How does a small helical protein hold a surface that is greasy in the middle and charged at the rim? The target, listed as RNA signal recognition particle 4.5S RNA from Pseudomonadota, presents Trp5, Phe7, Phe86, Met97, Met104 and Tyr106 close together. Around them lie Lys76, Glu84, Arg90, Asp93, Asp100 and Lys102. A binder must cover the greasy part while meeting each charge with a suitable partner.

Target sequence: MSYVWGFLVAVPEENKAAYIESAGKSWPLFRDYGATAHWECWEEDVPEGEVTSFPMAVKREPGEKVVFSWVVFPDKATATRCHESFGNDRRWDDLSMPFDGKRMVYGYFDQVFAQTA

Starting binder, 88 residues: LEDGPLWFMIRTSADRLKEKGVVVSEKEKEAVVKAALKVEDDDDEALDRIEEAFVKRAAPDGDPDVIDIARNFMRFARRFRKKVKREQ

Modelled complex:
Amino acid sequence: MSYVWGFLVAVPEENKAAYIESAGKSWPLFRDYGATAHWECWEEDVPEGEVTSFPMAVKREPGEKVVFSWVVFPDKATATRCHESFGNDRRWDDLSMPFDGKRMVYGYFDQVFAQTA
Amino acid sequence: LEDGPLWFMIRTSADRLKEKGVVVSEKEKEAVVKAALKVEDDDDEALDRIEEAFVKRAAPDGDPDVIDIARNFMRFARRFRKKVKREQ
Repeated sequence: MSYVWGFLVAVPEENKAAYIESAGKSWPLFRDYGATAHWECWEEDVPEGEVTSFPMAVKREPGEKVVFSWVVFPDKATATRCHESFGNDRRWDDLSMPFDGKRMVYGYFDQVFAQTA
Repeated sequence: LEDGPLWFMIRTSADRLKEKGVVVSEKEKEAVVKAALKVEDDDDEALDRIEEAFVKRAAPDGDPDVIDIARNFMRFARRFRKKVKREQ
């Protein structure tokens, strides 16, 4: 059963290019540790909401856009080894995260349904 | 900037300590990192003292699983200090 590393972040719009560049630099690292897919989705039309919303979840501030992201691993053991590599592989240390990491939402999910066309 | 994968690893290490019953508050995370940042560049012994104090606080009964997580927390905090100093 695939295992998903999910993220929501609020990225200043002026940092979009830097964000995409950093995502591109991170992919070889994720792949080396067994990731099978990496998606980064930039806010296009996201409702503000009343009870809850993507903007509320990340405490988006003026000038920021929500990014909805995930990394797919074949199983939990692989994802765990990738997470542990952050402490052992110095290549992670130099990646840029051009957003407020304190407001980043993260979690780990079992992929309970998937279909692709 | 000062936020990045190293701060994320500090967060995840604290989350893992909480799973073991050891709560590291936001104030405590910031205090430990701030203390490390104040240490002179070539004073590794002071950094070691900060680390041992944190490990002893986190694992007073010497649980090796808790010790490992606490040492990882400190490893990321010390790397964060190194990155901040390099960027200055």

In the starting binder, helix 1 lays Pro5, Phe8 and Met9 over the greasy patch, while helix 4 brings Arg75, Phe76 and Arg79 to the target's Phe86-Gly87 stretch. All structures and outcomes here are computed predictions, and no experiment has tested them.

## Positions 8, 75, 76 and 79

What happens with Phe8Leu/Arg75Ala/Phe76Leu/Arg79Glu? In the binder, Phe8 packs against the target's Phe7, Met104 and Tyr106, and Phe76 against Phe86 and Gly87. The side chains of Arg75 and Arg79 both hydrogen-bond to the backbone of Gly87, though Arg79 also sits near the like-charged Arg90.

Predicted affinity is lower, and the working design stays as it was. The model gives no placement of this mutant reliable enough to read new contacts from. Losing two aromatic rings and two positive charges may be the cause, but the four mutations cannot be separated.

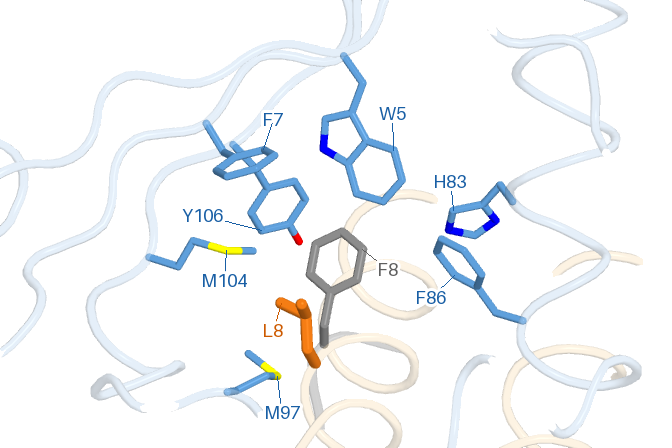
Phe8Leu, with the old side chain in gray, the new one in orange and target residues in blue, including Phe7, Met104 and Tyr106. Only one of the repeated predictions is pictured each time, with dashes for its possible hydrogen bonds; the description keeps to bonds found in a majority of the models.

## Positions 2, 5, 12 and 38

Now consider Glu2Lys/Pro5Leu/Thr12Ser/Lys38Ala. Glu2 and Lys38 have no steady contact with the target. Pro5 packs on Phe86 and Met97; Thr12 hydrogen-bonds to His83 and packs on His83 and Tyr106. Does this mutant gain or lose?

It is expected to be a much stronger binder, and it becomes the working design. Leu5 packs on Leu95 and Met97, Ser12 keeps its hold on His83, and Lys2 sits near the like-charged Arg103. Nearby, Asp3 leaves Asp100 and its side chain hydrogen-bonds to the backbone of Met97, while the backbone of Gly4 pairs with Met97 and Phe99. These new hydrogen bonds may explain the gain, though no single mutation can claim it.

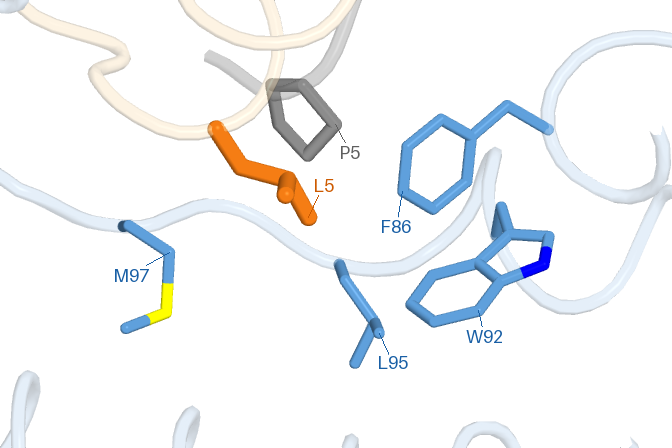
Pro5Leu beside the target's Phe86, Trp92, Leu95 and Met97.

## Positions 8 and 16

Phe8 now touches Trp5, Phe7, Phe86, Met104 and Tyr106. Arg16 packs on His83 and forms a salt bridge with Glu84. Would a larger ring and a neutral chain, Phe8Trp/Arg16Met, do better?

The mutant underperforms in silico, so the working design is kept. Trp8 touches the same five residues, and Met16 still packs on His83 but has no charge to offer Glu84. That lost salt bridge is the clearest change, and a likely part of the reason.

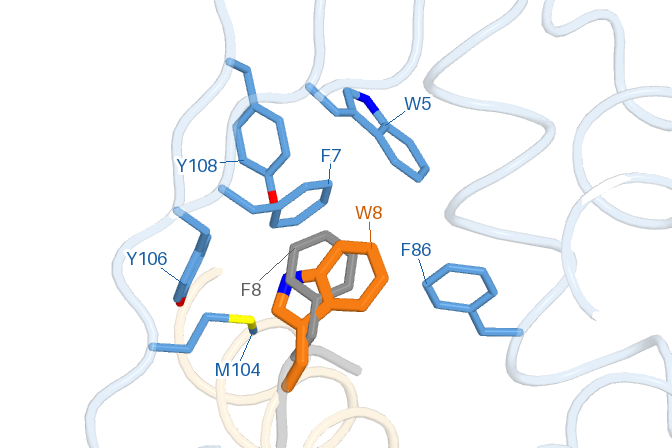
Phe8Trp among the target's Trp5, Phe7, Phe86, Met104, Tyr106 and Tyr108.

## Positions 2, 3 and 72

Can greasy side chains serve the loop and helix 4? The mutant is Lys2Phe/Asp3Leu/Asn72Leu. Lys2 lies near Arg103, Asp3 packs on Ser96 and hydrogen-bonds to the backbone of Met97, and Asn72 has only a light contact with Gly87.

Predicted affinity falls, and the working design is unchanged. Phe2 does pack on Ser96 and Met97, but Leu3 makes only slight contact with Met97 and Phe99, and Leu72 grazes His83 and Gly87. Gly4 loses both backbone hydrogen bonds, and Arg11 loses its bond to the backbone of Gly101. Leucine's side chain cannot hydrogen-bond as aspartate's does, which probably contributes.

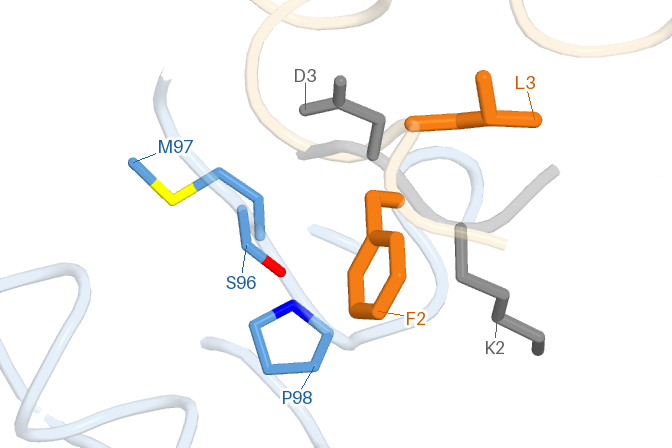
Lys2Phe and Asp3Leu near the target's Ser96, Met97 and Pro98, with the old binder laid onto the new pose.

## Positions 8 and 75

What if Phe8Leu comes with Arg75Tyr? Phe8 still fills the aromatic patch, and Arg75 hydrogen-bonds to the backbone of Gly87.

This mutant is expected to be a weaker binder, and the working design stands. The whole binder settles differently: Leu8 packs on Phe86, Trp92 and Met97, and Tyr75 on Lys102. Leucine's smaller, non-aromatic side chain may suit the patch less well, but the shifted pose and the second mutation blur the comparison.

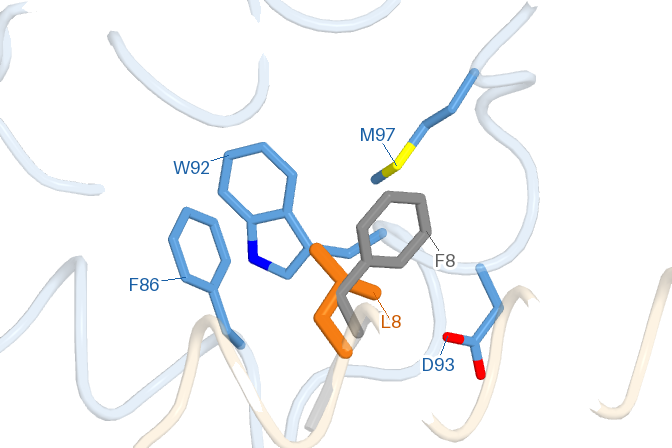
Phe8Leu near the target's Phe86, Trp92, Asp93 and Met97, with the old binder laid onto the new pose.

## Positions 2, 8, 12 and 16

Take Lys2Arg/Phe8Leu/Ser12Asp/Arg16Met. Lys2 sits near Arg103, Phe8 on its five greasy neighbors, Ser12 on His83 with a hydrogen bond, and Arg16 between His83 and Glu84. Which of these contacts survive?

Predicted affinity drops sharply, and the mutant is set aside. Asp12 keeps both contacts with His83, and the backbone of Arg2 pairs with Phe99. But Leu8 loses Phe7 and Phe86, Met16 has no steady contact, and Asp3 loses its bond to the backbone of Met97. The smaller side chain at 8 and the missing charge at 16 are plausible causes, not separable ones.

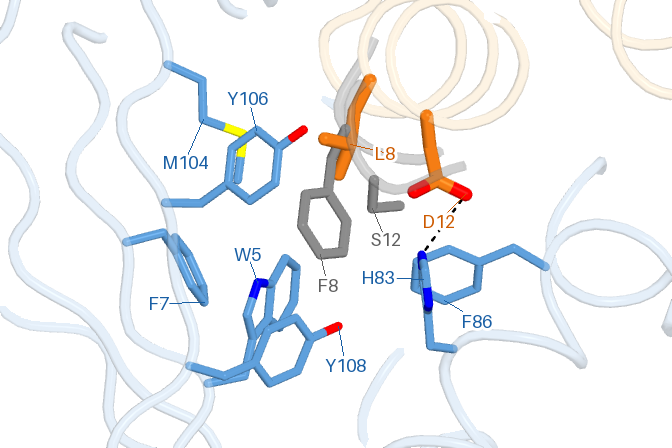
Phe8Leu and Ser12Asp near the target's Trp5, Phe7, His83, Phe86, Met104, Tyr106 and Tyr108.

## Positions 15 and 19

Asp15 hydrogen-bonds to Tyr106 and Tyr108 and packs on Tyr106, while Glu19 lightly touches Lys76. With so many aromatics around, do Asp15Trp/Glu19Tyr fit in?

The mutant is predicted to bind far more weakly, and the working design remains. No trustworthy placement emerges, so its contacts are unknown. Trading two small acids for bulky aromatics may crowd the site and removes both negative charges.

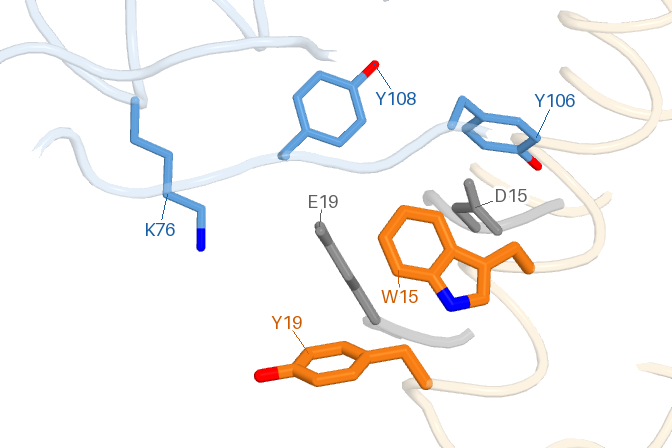
Asp15Trp and Glu19Tyr beside the target's Lys76, Tyr106 and Tyr108.

## Positions 5, 11 and 15

How does Leu5Val/Arg11Trp/Asp15Ala compare? Leu5 packs on Leu95 and Met97. Arg11 hydrogen-bonds to the backbone of Gly101 and Met104 and packs on Met104 and Tyr106. Asp15 holds the two tyrosines.

It underperforms by a wide margin in silico and is not carried forward. Again the model finds no dependable pose. Alanine cannot make aspartate's side-chain hydrogen bonds, a likely cost, but the other two mutations may matter as much.

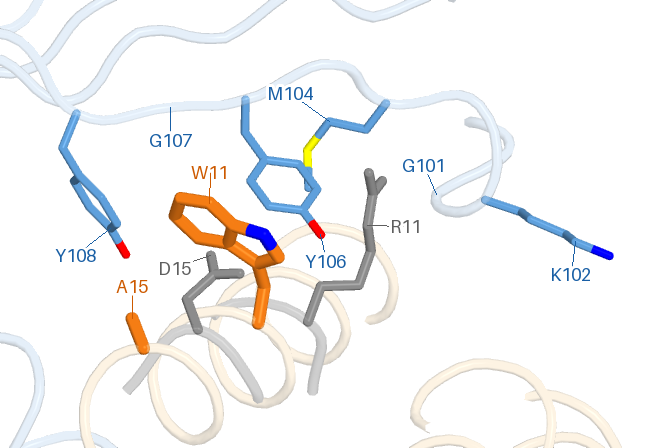
Arg11Trp and Asp15Ala near the target's Gly101, Lys102, Met104, Tyr106, Gly107 and Tyr108.

## Positions 13 and 35

Can changes at the margin of the interface matter? In Ser13Thr/Ala35Glu, Ser13 only grazes His83, and Ala35 has no steady contact.

Predicted affinity is higher, and this mutant becomes the working design. Yet Thr13 grazes His83 just as before, and Glu35 touches nothing steadily. The contacts do not explain the gain.

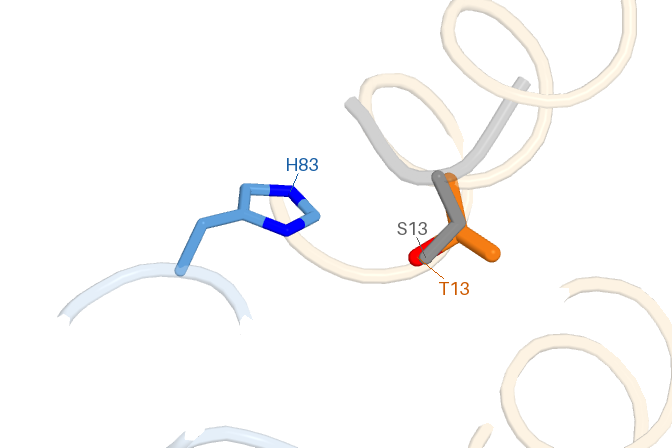
Ser13Thr beside the target's His83.

## Positions 11, 31 and 36

Arg11 hydrogen-bonds to the backbone of Gly101 and Met104 and packs on Tyr106. Ala31 and Ala36, on helix 2, have no steady contact. Is it wise to give up those hydrogen bonds with Arg11Leu/Ala31Gly/Ala36Leu?

Predicted affinity rises strongly, and the mutant is the new working design. Leu11 still packs on Tyr106 without the hydrogen bonds. Elsewhere, the backbone of Lys2 pairs with Gly101, Leu5 trades Leu95 for Phe86, and Met9 gains His83, while Asp3 leaves Ser96 and Phe8 leaves Tyr106. An uncharged side chain may suit Tyr106 well, but the helix 2 mutations could share the credit.

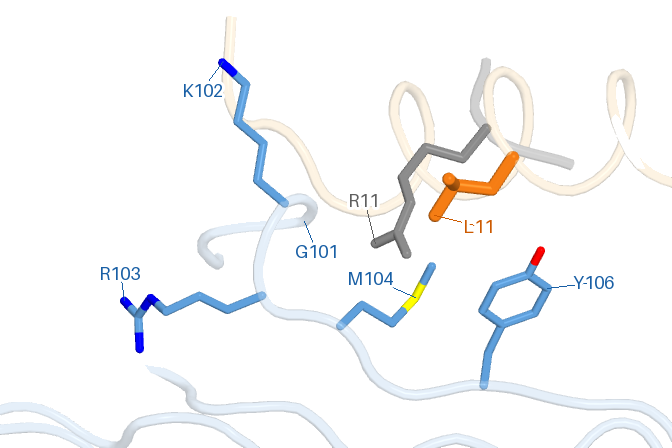
Arg11Leu near the target's Gly101, Lys102, Arg103, Met104 and Tyr106.

## Positions 11, 72 and 79

Next, Leu11Met/Asn72Tyr/Arg79Thr. Leu11 packs on Tyr106. Asn72 packs on Glu84 and hydrogen-bonds to the backbone of Gly87. Arg79 hydrogen-bonds to the backbone of Phe86 and Gly87 and forms a salt bridge with Asp93, despite nearby Arg90. Can threonine stand in for all that?

The mutant is expected to be a far weaker binder, so the working design holds. Met11 keeps Tyr106, and Tyr72 packs on Gly87 and hydrogen-bonds to Asn88, but Thr79 has no steady contact. Lys2, Leu5 and Met9 also lose their contacts with Gly101, Phe86 and His83. Threonine is short and uncharged, so the loss of the salt bridge is a reasonable suspect.

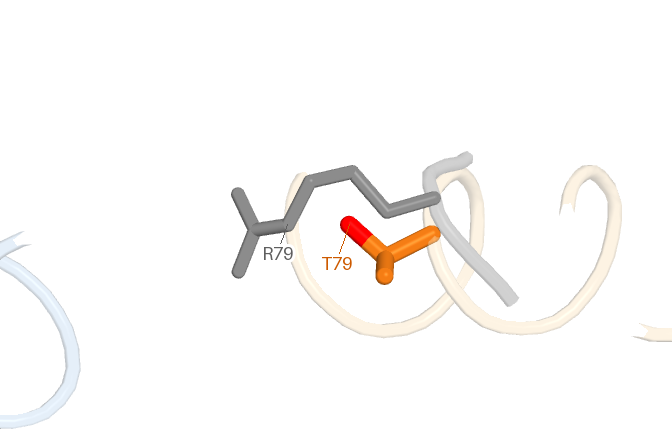
Arg79Thr, with the old binder laid onto the new pose and no target residue close enough to be drawn.

## Positions 75 and 76

Arg75 hydrogen-bonds to Asn88 and to the backbone of Gly87, on which it also packs. Phe76 packs on Phe86. What do Arg75Gln/Phe76Trp change?

Predicted affinity is lower, and the working design is retained. Trp76 still packs on Phe86, but Gln75 only skims Gly87 and Asn88. Met9 also loses His83, and Asn72 shifts its bond from the backbone of Gly87 to that of Glu84. Glutamine's shorter, neutral side chain probably reaches less well.

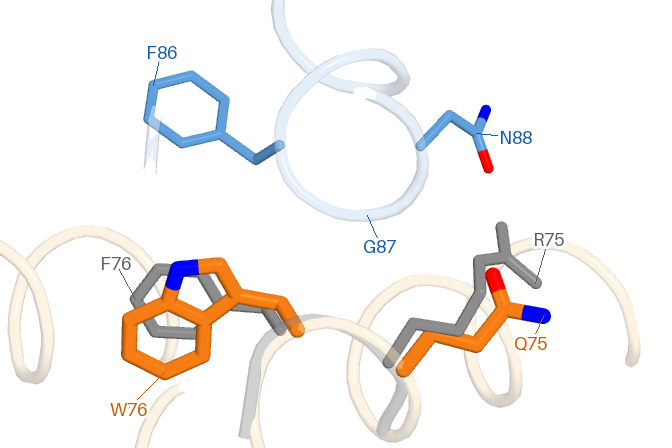
Arg75Gln and Phe76Trp near the target's Phe86, Gly87 and Asn88.

## Positions 2 and 30

Does it matter which positive residue sits at 2, or whether 30 is charged? In Lys2Arg/Glu30Ile, Lys2 packs on Asp100 and its backbone pairs with Gly101, while Glu30 forms a salt bridge with Lys102.

The mutant underperforms in silico and goes no further. Arg2 still packs on Asp100 but loses the backbone bond and sits near the like-charged Lys102. Ile30 has no steady contact. A neutral residue cannot answer Lys102, which may account for part of the drop.

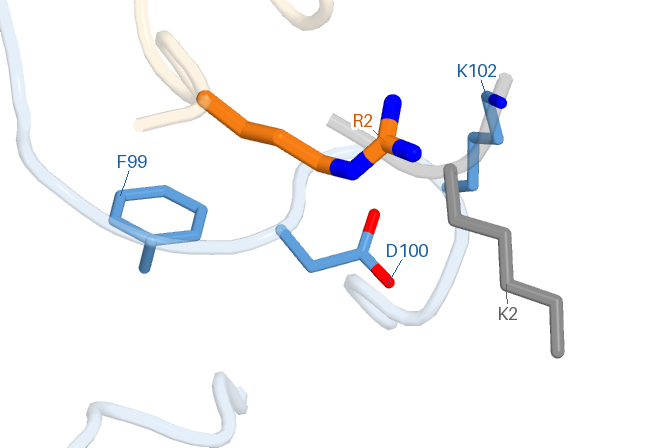
Lys2Arg near the target's Phe99, Asp100 and Lys102, with the old binder laid onto the new pose.

## Positions 72 and 75

Could aromatic rings replace two polar anchors? The mutant is Asn72Tyr/Arg75His. Asn72 holds Glu84 and the backbone of Gly87; Arg75 holds Gly87 and Asn88.

Predicted affinity falls steeply, leaving the working design in place. Tyr72 packs on Gly87 and hydrogen-bonds to Asn88, and His75 hydrogen-bonds to Arg90 instead. Lys2, Leu5 and Met9 again lose Gly101, Phe86 and His83. Histidine is shorter than arginine and may not replace its hold on Gly87.

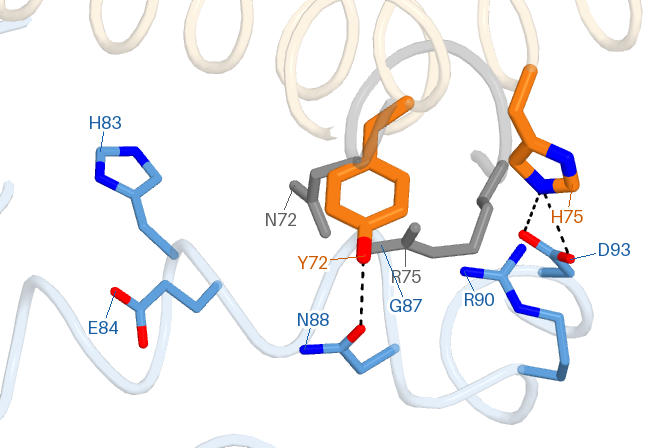
Asn72Tyr and Arg75His near the target's His83, Glu84, Gly87, Asn88, Arg90 and Asp93.

## Positions 19 and 79

How much can a modest substitution cost? Glu19Asp keeps the charge, and Arg79Gln keeps a polar end. Glu19 forms a salt bridge with Lys76; Arg79 holds Asp93 and the backbone of Phe86 and Gly87.

The mutant is expected to be a much weaker binder, and the working design survives. Asp19 has no steady contact, and Gln79 keeps only a hydrogen bond to Asp93. Aspartate is shorter than glutamate and glutamine lacks arginine's charge, so both may contribute.

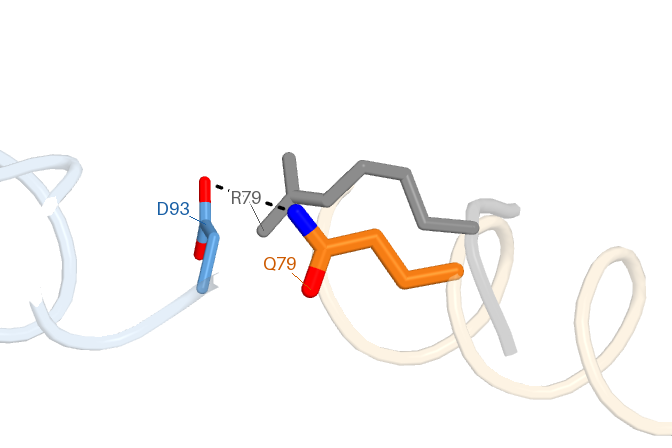
Arg79Gln near the target's Asp93, with the old binder laid onto the new pose.

## Positions 7, 16, 76 and 79

Consider Trp7Met/Arg16Glu/Phe76Trp/Arg79Ile. Trp7 packs on Gly101 and Lys102, Arg16 lightly touches Thr80, His83 and Glu84, Phe76 packs on Phe86, and Arg79 plays its several roles. Can new greasy contacts pay for lost polar ones?

Not in the model: predicted affinity is far lower, and nothing is carried forward. Trp76 actually gains, reaching Phe86, Trp92 and Asp93. But Met7 keeps only Gly101, Glu16 packs on His83, and Ile79 merely packs on Asp93. Isoleucine cannot form arginine's salt bridge, a probable part of the loss.

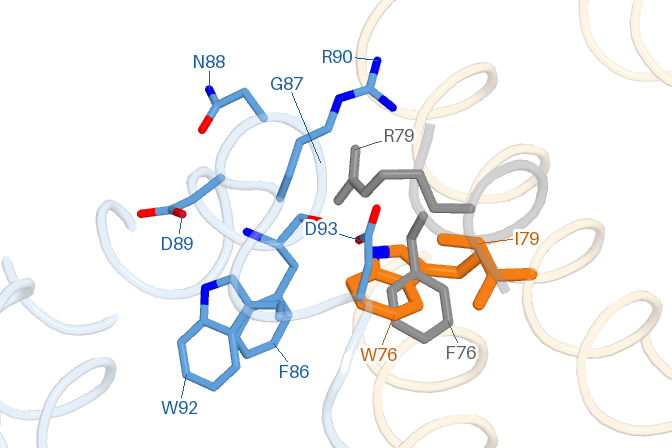
Phe76Trp and Arg79Ile near the target's Phe86, Gly87, Asn88, Asp89, Arg90, Trp92 and Asp93.

## Positions 12, 13, 35 and 68

Finally for helix 1, Ser12 hydrogen-bonds to His83 and Thr13 grazes it; Glu35 and Asp68 have no steady contact. What follows from Ser12Thr/Thr13Ser/Glu35Ala/Asp68Lys?

Predicted affinity is about the same, so the working design is kept. Thr12 adds packing on His83 and Tyr106, and Lys68 forms a salt bridge with Glu84. Against that, Lys2 loses its backbone bond to Gly101, and Leu5 trades Phe86 for Leu95. Gains and losses may roughly cancel.

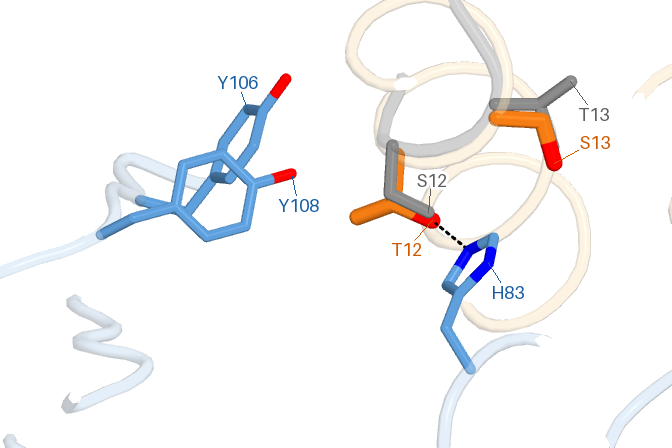
Ser12Thr and Thr13Ser near the target's His83, Tyr106 and Tyr108.

## The best design

The best design overall is the mutant that introduced Arg11Leu/Ala31Gly/Ala36Leu on top of the earlier gains. Its predicted affinity is far higher than that of the starting binder.

Final binder: LKDGLLWFMILSTADRLKEKGVVVSEKEKEGVVKELLAVEDDDDEALDRIEEAFVKRAAPDGDPDVIDIARNFMRFARRFRKKVKREQ

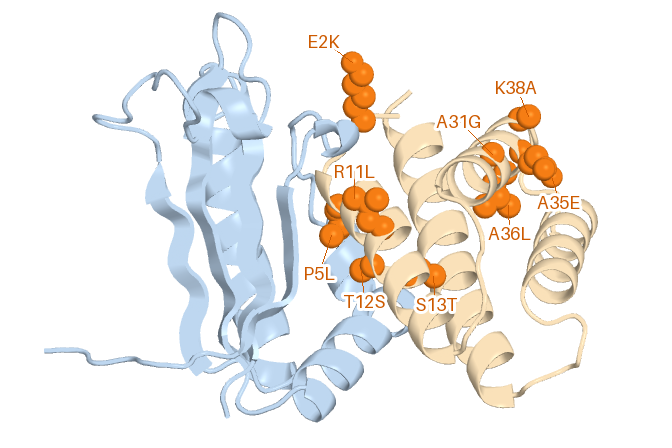
The whole final complex, with the target in pale blue, the binder in pale orange and the side chains that differ from the start as orange spheres.

## What this target wants from a binder

The predictions favor a large aromatic at position 8 against the greasy patch: phenylalanine stays, and every mutant with leucine or tryptophan there scores lower. Phenylalanine also stays at 76, facing Phe86. Leucine suits 5 and 11, though it arrived at both alongside other mutations.

Around that core, they favor charge and hydrogen bonding. Arginine at 79 meets Asp93 and the Phe86-Gly87 backbone, and arginine at 75 holds Gly87 and Asn88; no replacement at either position comes with a gain. Aspartate at 15 serves Tyr106 and Tyr108, and glutamates at 19 and 30 answer Lys76 and Lys102. Asparagine at 72 and aspartate at 3 supply further hydrogen bonds.

Best avoided are neutral or shortened side chains at 75 and 79, and bulky or greasy ones at 15. Position 12 tolerates serine or threonine. Since nearly all these mutations were tried in groups, each preference is a lead to test alone, not a settled rule.